# Reading a Mixed Surface: A Small Helical Binder Against MotB

Our target is the flagellar motor protein MotB from an unclassified *Halomonas*, part of the stationary machinery that bacteria use to turn their flagella. The site poses an awkward chemical problem. A helix offers small and greasy side chains, but charged ones sit among them, and a strand and loops add polar groups at the edges. A binder has to cover the greasy part without leaving the charges unanswered.

One caution before we begin: the interfaces we discuss are models, and the effects on binding are predictions scored from them, not measurements.

Here are the two chains, numbered from the first residue shown.

Target, MotB: MLLAVLPARPSVRCCAPIARRNRLPGLAPEPMPEPAPAPAPEFEPVVLDSEVTFAFDSSEIRPAAHRELDQVANTLRENPEMRVRIEGHTDHVGSAAYNEALSQRRADSVRDFLVSRGISQNRMTTIGYGESRPVATNETDEGRAQNRRVEIVNWD

Starting binder, a 64-residue minibinder: SRELSPEEEREARFLREQLGRTRSVIAKLRAEADGRPHPRIDGFIRHEEQRARQLQRQLDEIAA

Co-folded model of the target and the binder:
């Protein structure tokens, strides 16, 4: 066999062939590539309480939220293939248009914070749902507090 | 003139939906301001207008 008849390895480095061989001298085997890695983990959803995250009626991110957002940034940095959607939500107080605009600006502020931590903007999308996606009743203070949130979820 | 993949088609549909919502919000905010200066509403309108332009650019890129 011409090409392979050469002793599997030894001398080919120079005699007549060509290789160079994209390979190293074959003493110990090169480490095998690990088995195909498990599918990249999906981003675990995060729910941010808007009253903890933002100043009253504002999109400015409070220092109290920095630690949790830094953890999100670390997860995204460690998993470069992850993409996330940042969803803003409010309770039903105020006009729907005002709440949608506020929630959008809040979602964008969270995105901008993550950008400041080194996360590429193209890995994130933002949506302000305003009051249209409640998770609790708007009839109680506790339910409204649950609706005032930002969710960060996997972006498929 | 090219066909979009199923993934691209889903993304384009999502972007068109968001663009429509964004434009509706802008119109409603302008109606609430009723032509008078309102610094907070004016800021939201400006922000939503920037978002509409970004959504349109993303749609144009998919269709390119």
């Amino acid at each position: 066999m011409l090409l392979a008849v050469l002793p599997a390895r030894p001398s080919v480095r120079c005699c007549a062939p060509i290789a160079r061989r994209n390979r190293l001298p074959g003493l110990a085997p090169e480490p095998m590539p690990e088995p195909a890695p498990a599918p990249a983990p999906e981003f675990e959803p995060v729910v941010l309480d808007s009253e903890v995250t933002f100043a009253f009626d504002s999109s400015e991110i409070r220092p109290a939220a920095h630690r949790e957002l830094d953890q999100v940034a670390n997860t995204l940095r460690e998993n470069p293939e992850m993409r996330v959607r940042i969803e803003g939500h409010t309770d039903h107080v105020g006009s729907a248009a005002y709440n949608e605009a506020l929630s959008q600006r809040r979602a964008d502020s969270v995105r901008d914070f993550l950008v400041s931590r080194g996360i590429s903007q193209n890995r994130m999308t933002t949506i302000g749902y305003g009051e249209s996606r409640p998770v609790a009743t708007n009839e109680t203070d506790e339910g409204r507090a649950q609706n005032r949130r930002v969710e960060i979820v996997n972006w498929d | 003139s090219r066909e979009l993949s199923p993934e691209e088609e889903r993304e384009a549909r999502f972007l068109r939906e968001q663009l429509g919502r964004t434009r509706s919000v802008i119109a409603k905010l302008r109606a609430e301001a009723d032509g008078r200066p309102h610094p907070r509403i004016d800021g939201f309108i400006r922000h939503e207008e920037q978002r509409a332009r970004q959504l349109q650019r993303q749609l144009d890129e998919i269709a390119a």

Two binder helices do the work. Helix 1 runs past the target's Ala97, Glu100 and strand residue Ile127. Helix 2 covers Tyr98, Ala101, Leu102 and Arg105. Each mutant changes the best design so far, which I call the working design.

## Where helix 2 meets Gln104 and Thr126

We start with Arg51Lys, on helix 2 of the binder. Arg51 packs against the target's Gln104, and its side chain hydrogen-bonds to the backbone of Thr126. Against the target, the Arg51Lys variant is predicted to perform worse than the working design, so Arg51 stays. The model finds no reliable placement for the lysine. Lysine keeps the positive charge but has fewer groups for hydrogen bonding, which may be the cost here.

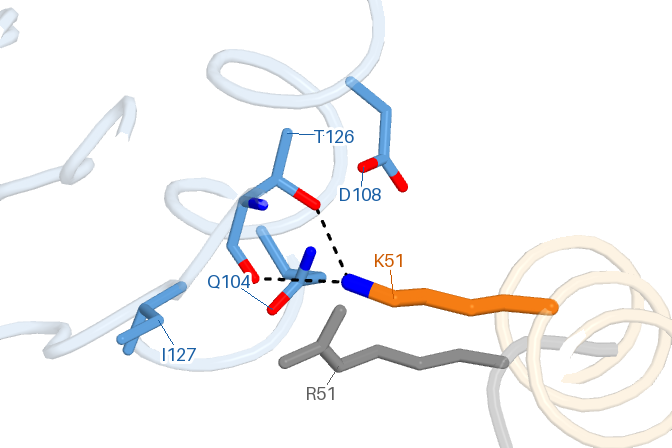
Close-up of Arg51Lys, with the old side chain gray, the new one orange, and the target's Gln104, Asp108, Thr126 and Ile127 blue. These views use one predicted model apiece and draw its polar contacts as dashes; the text counts only contacts that most of the models share.

## Helix 1 beside Ala97 and Ser95

Next comes Lys28Ile, on helix 1, where Lys28 rests against the target's Ala97. The likely effect of Lys28Ile is that binding gets weaker, and the working design keeps its lysine. No trustworthy contacts can be read for the isoleucine. It may be that this spot favors a side chain with a charged end, which isoleucine lacks.

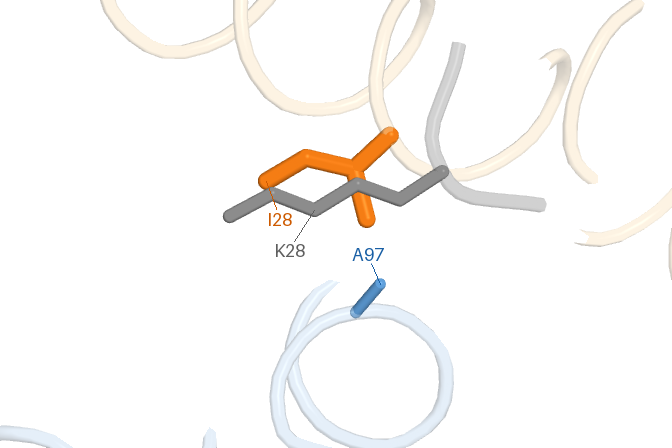
Close-up of Lys28Ile beside the target's Ala97.

One turn further along is Glu32Asp. Glu32 hydrogen-bonds to the target's Ser95, in a loop. The way I see the prediction, Glu32Asp is a loss for binding, and we go on with Glu32. The modelled aspartate has no dependable position. The charge is the same but the side chain is shorter, so reduced reach toward Ser95 is a plausible reason.

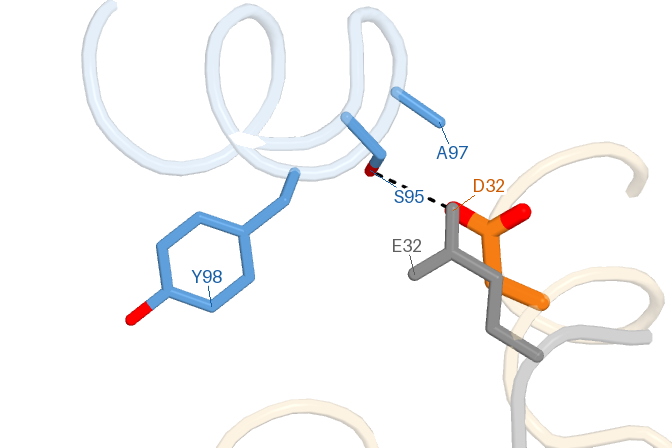
Close-up of Glu32Asp with the target's Ser95, Ala97 and Tyr98.

## Helix 1 toward the strand and Glu100

At the other end of helix 1 we try Phe14Tyr. Phe14 packs against Ile127 on the target's strand. I would list the predicted effect of Phe14Tyr on binding as unfavorable, and phenylalanine is retained. The tyrosine's pose is too uncertain to interpret. The substitution adds a polar hydroxyl to a ring that meets a greasy partner, and that probably doesn't help.

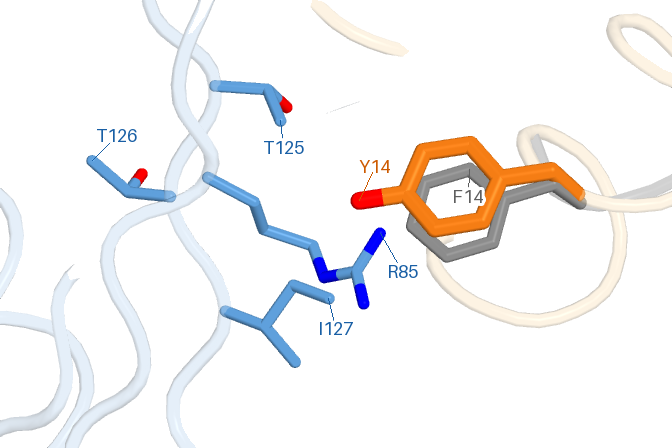
Close-up of Phe14Tyr, laid onto the earlier design's pose, with the target's Arg85, Thr125, Thr126 and Ile127.

Now Arg21Glu. Arg21 forms a salt bridge with the target's Glu100, and its side chain also hydrogen-bonds to the backbone of Gly128. Arg21Glu likely makes the binder looser than the working design, which therefore keeps Arg21. The model commits to no clear arrangement for the glutamate. The likely reason is charge: a negative side chain now faces a negative one.

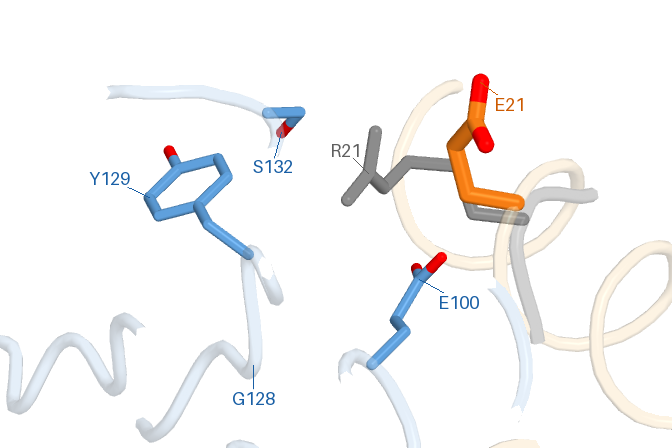
Close-up of Arg21Glu with the target's Glu100, Gly128, Tyr129 and Ser132.

## The start of helix 2, by Asp57 and Tyr98

The next mutant is Arg40Ser. Arg40 forms a salt bridge with the target's Asp57, and it both packs against and hydrogen-bonds to Tyr98. Grafting Arg40Ser onto the working design is predicted to leave its grip on the target about unchanged; with no gain to bank, we continue with Arg40. The serine makes only slight contact with Tyr98, so the salt bridge is gone at little predicted cost. Perhaps that bridge repays little more than the water both charges give up to form it.

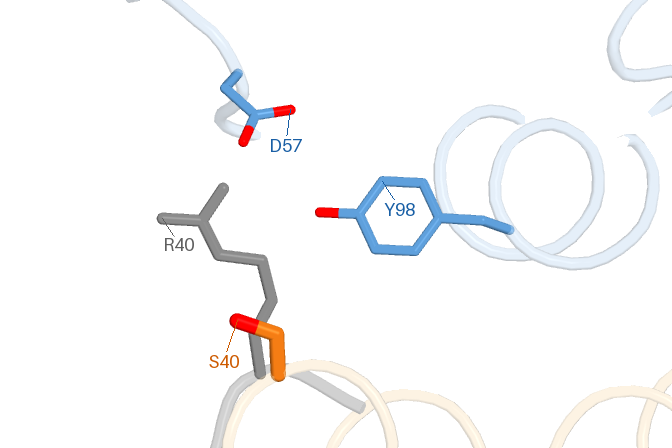
Close-up of Arg40Ser with the target's Asp57 and Tyr98.

## The middle of helix 2

Here we take Glu48Met. Glu48 packs against the target's Ala101, a small nonpolar residue. Against the target, the Glu48Met variant is predicted to perform better than the working design, so Met48 is carried forward. The methionine still packs on Ala101 and now reaches Gln104 as well. A flexible, uncharged side chain probably suits this surface better than a charged one.

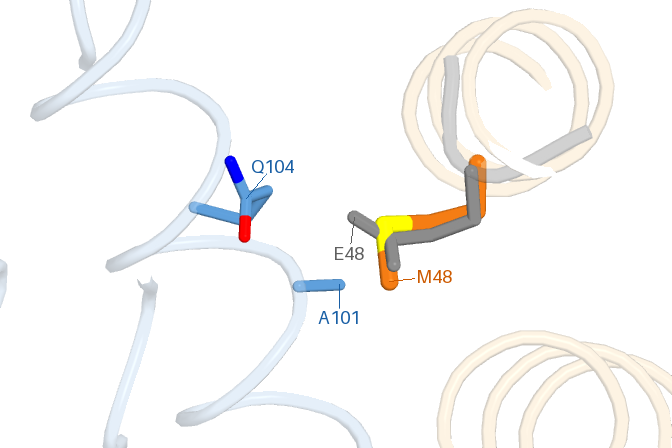
Close-up of Glu48Met with the target's Ala101 and Gln104.

Its neighbor gives us His47Asn. His47 packs against the target's Arg105 and Asp108 and hydrogen-bonds to Asp108. The likely effect of His47Asn is that binding gets much weaker, and the histidine remains. There is no settled pose for the asparagine. It can still hydrogen-bond, but it is smaller and has no ring, so lost packing is a fair guess.

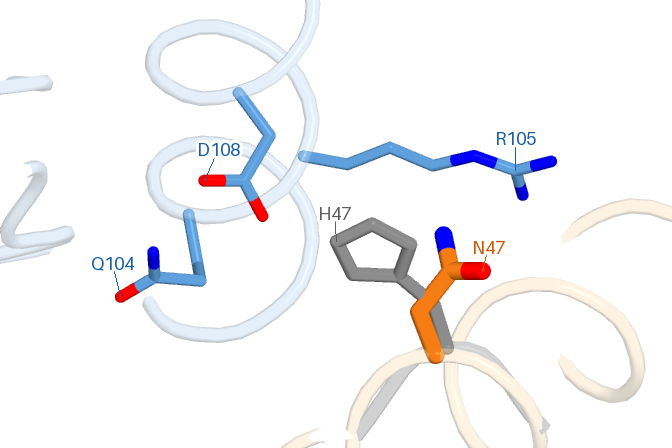
Close-up of His47Asn, laid onto the earlier design's pose, with the target's Gln104, Arg105 and Asp108.

Then Phe44Gln. Phe44 lies across the target's Tyr98, Ala101, Leu102 and Arg105, the broadest contact on this helix. The way I see the prediction, Phe44Gln is a large loss for binding, and Phe44 stays in place. The glutamine cannot be positioned with confidence. It puts a polar amide where a greasy ring was, a poor match for Ala101 and Leu102.

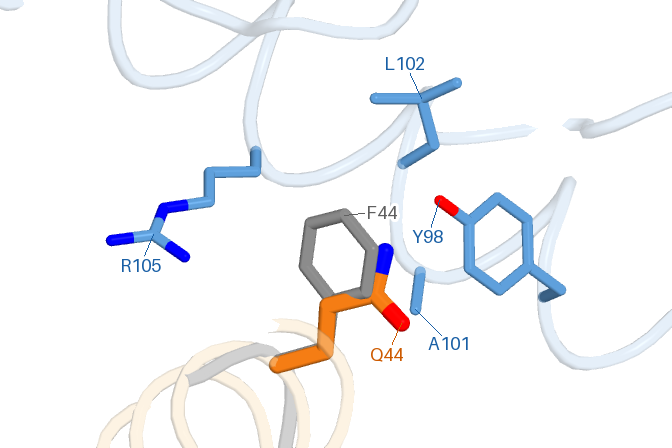
Close-up of Phe44Gln, laid onto the earlier design's pose, with the target's Tyr98, Ala101, Leu102 and Arg105.

Right beside it is Gly43Trp. Gly43 has no side chain and only brushes the target's Arg105. I would list the predicted effect of Gly43Trp on binding as unfavorable, and the glycine is kept. The tryptophan's contacts are not resolved reliably. So much added bulk may disturb the close fit around it, though the model doesn't show how.

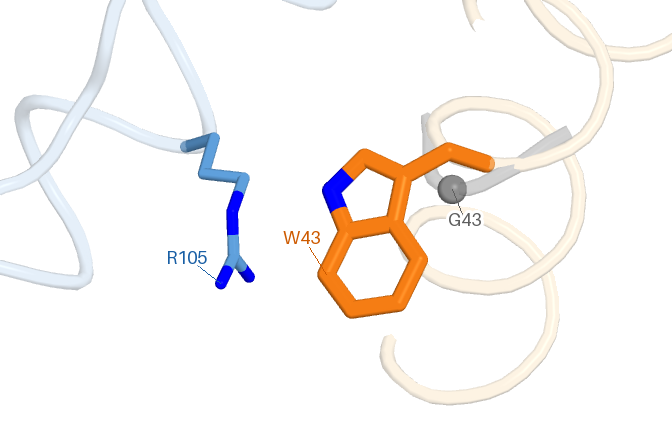
Close-up of Gly43Trp with the target's Arg105.

## Back to Gln104

We return to binder position 51 with Arg51Ser. In the working design, which now carries Met48, Arg51 packs against the target's Gln104. Arg51Ser likely makes the binder far looser than the working design, and the arginine holds its place. The serine has no well-defined pose. It gives up both length and charge, whereas the earlier lysine gave up neither charge nor much length and was predicted to cost less.

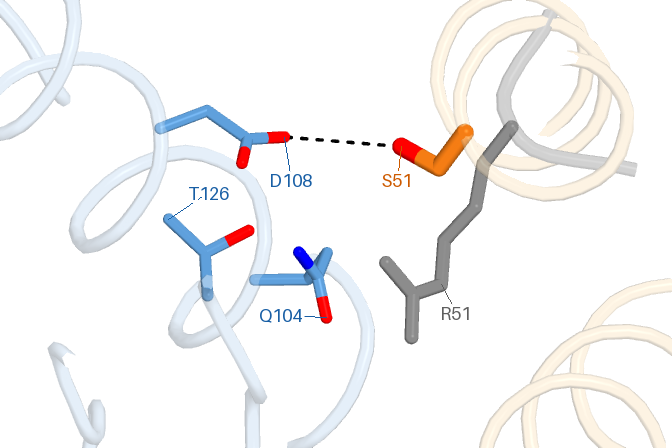
Close-up of Arg51Ser with the target's Gln104, Asp108 and Thr126.

## The Tyr98 to Arg105 face

Position 44 deserves a longer look, beginning with Phe44Tyr. The phenylalanine still covers the target's Tyr98, Ala101, Leu102 and Arg105. Grafting Phe44Tyr onto the working design is predicted to loosen its grip on the target severely, so we keep Phe44. Again, the new ring has no confident placement. The ring itself survives the substitution, which leaves the added hydroxyl as the likely problem on a largely greasy contact.

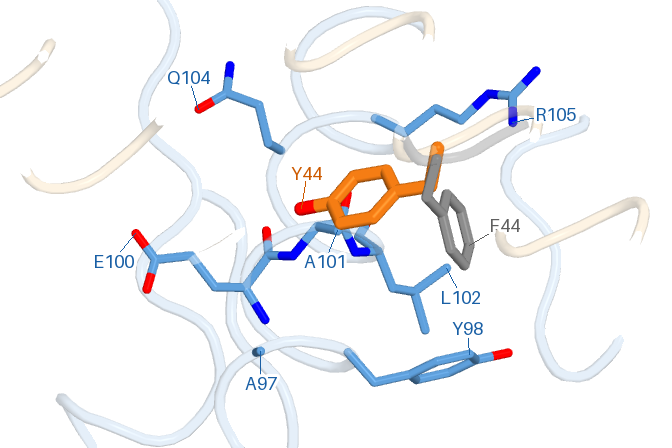
Close-up of Phe44Tyr, laid onto the earlier design's pose, with the target's Ala97, Tyr98, Glu100, Ala101, Leu102, Gln104 and Arg105.

The next substitution at the same position is Phe44Leu, starting from the same contacts. Against the target, the Phe44Leu variant is predicted to perform better than the working design, and Leu44 becomes part of it. Leucine touches the same target residues as phenylalanine did, and nearby Ile41 of the binder now packs on Tyr98. A smaller nonpolar side chain may simply fit better here.

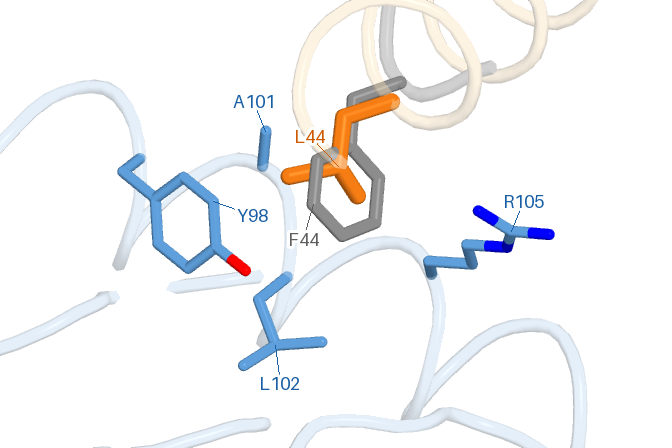
Close-up of Phe44Leu with the target's Tyr98, Ala101, Leu102 and Arg105.

From that leucine we try Leu44Thr. The likely effect of Leu44Thr is that binding gets much weaker, and Leu44 is retained. The model gives the threonine no firm position. Threonine is smaller and carries a hydroxyl, so it offers less greasy surface to the same patch.

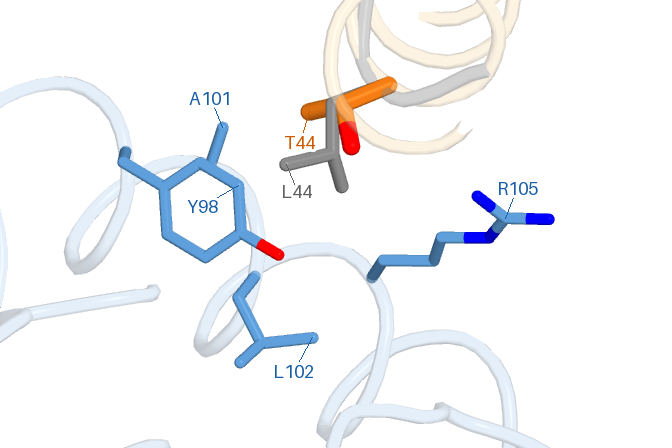
Close-up of Leu44Thr, laid onto the earlier design's pose, with the target's Tyr98, Ala101, Leu102 and Arg105.

## Helix 1 over Ala97 and Glu100

Back on helix 1, consider Val25Glu. Val25 packs against the target's Ala97, Glu100 and Ala101. The way I see the prediction, Val25Glu is a large loss for binding, and the valine stays. The glutamate's pose is not credible enough to read. Placing a negative charge near Glu100, among alanines, probably invites repulsion.

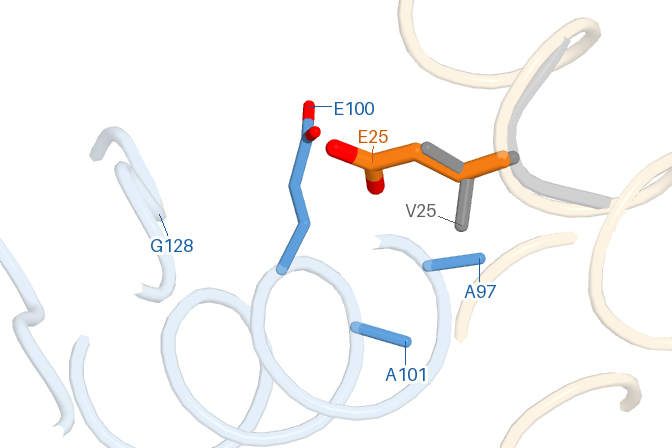
Close-up of Val25Glu, laid onto the earlier design's pose, with the target's Ala97, Glu100, Ala101 and Gly128.

One turn along, position 28 returns with Lys28Glu. Lys28 still sits against the target's Ala97. I would list the predicted effect of Lys28Glu on binding as strongly favorable, and Glu28 enters the working design. The glutamate packs on Ala97 just as the lysine did. Elsewhere, Phe14 regains its packing on Ile127, and Arg51 hydrogen-bonds to Gln104. Those gains may contribute, but the local contact does not explain so large an effect.

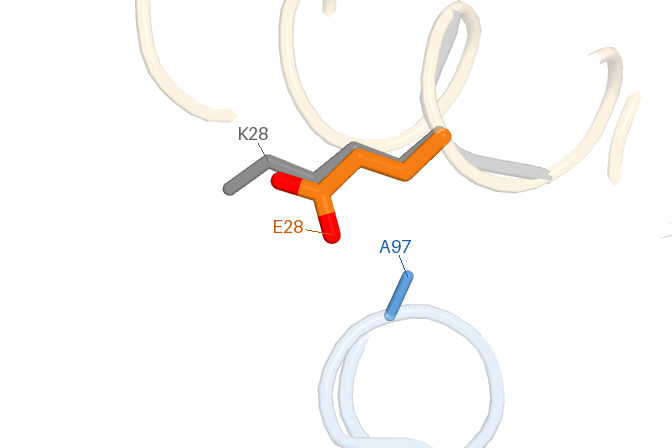
Close-up of Lys28Glu with the target's Ala97.

## Binder position 44 again

Now Leu44Tyr, with leucine covering Tyr98, Ala101, Leu102 and Arg105 of the target. Leu44Tyr likely makes the binder far looser than the working design, so Leu44 remains. This time the new side chain is placed, and it touches all the same residues; Arg40 even packs on Asp57. The contacts therefore don't account for the loss. The polar hydroxyl is again a suspect, no more.

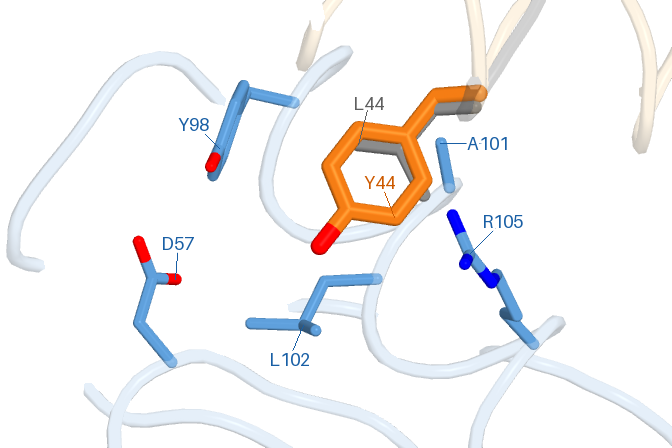
Close-up of Leu44Tyr with the target's Asp57, Tyr98, Ala101, Leu102 and Arg105.

## What this site wants from a binder

The best design overall carries Glu48Met + Phe44Leu + Lys28Glu, and it is predicted to bind far better than the starting design.

Final binder: SRELSPEEEREARFLREQLGRTRSVIAELRAEADGRPHPRIDGLIRHMEQRARQLQRQLDEIAA

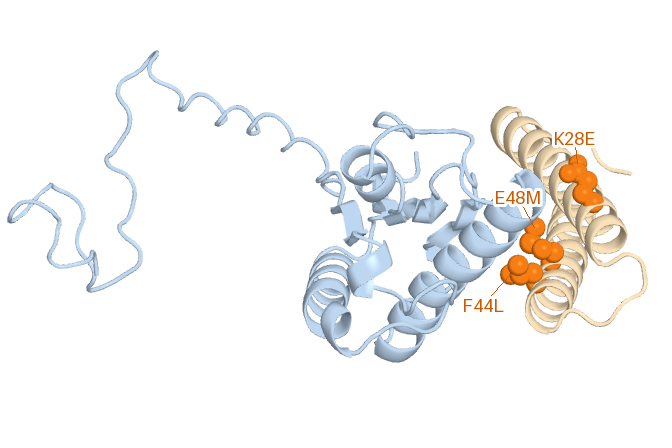
The whole final complex, target pale blue and binder pale orange, with the side chains that differ from the start as orange spheres.

The predictions favor a greasy center on helix 2. Position 44 wants a nonpolar side chain: leucine is preferred to phenylalanine, while glutamine, threonine and tyrosine all look costly. Position 48 favors methionine over glutamate, and position 47 favors histidine over asparagine. Gly43 is best left without bulk, at least not tryptophan.

Around that center, the predictions favor polar groups matched to their partners. Arginine at 51 serves Gln104 and Thr126 better than lysine or serine. Arginine at 21 answers Glu100, where a negative charge is to be avoided, and glutamate at 32 suits Ser95 better than aspartate. On the greasy side of helix 1, Phe14 and Val25 are worth keeping, without an added hydroxyl or charge.

Two positions call for restraint. At 28, glutamate beats lysine and isoleucine looks poor, but the contacts don't tell us why. At 40, the salt bridge to Asp57 seems dispensable, though serine was tried only before the other substitutions were in place. Charge matching helps at this site, then, but not every salt bridge earns its keep.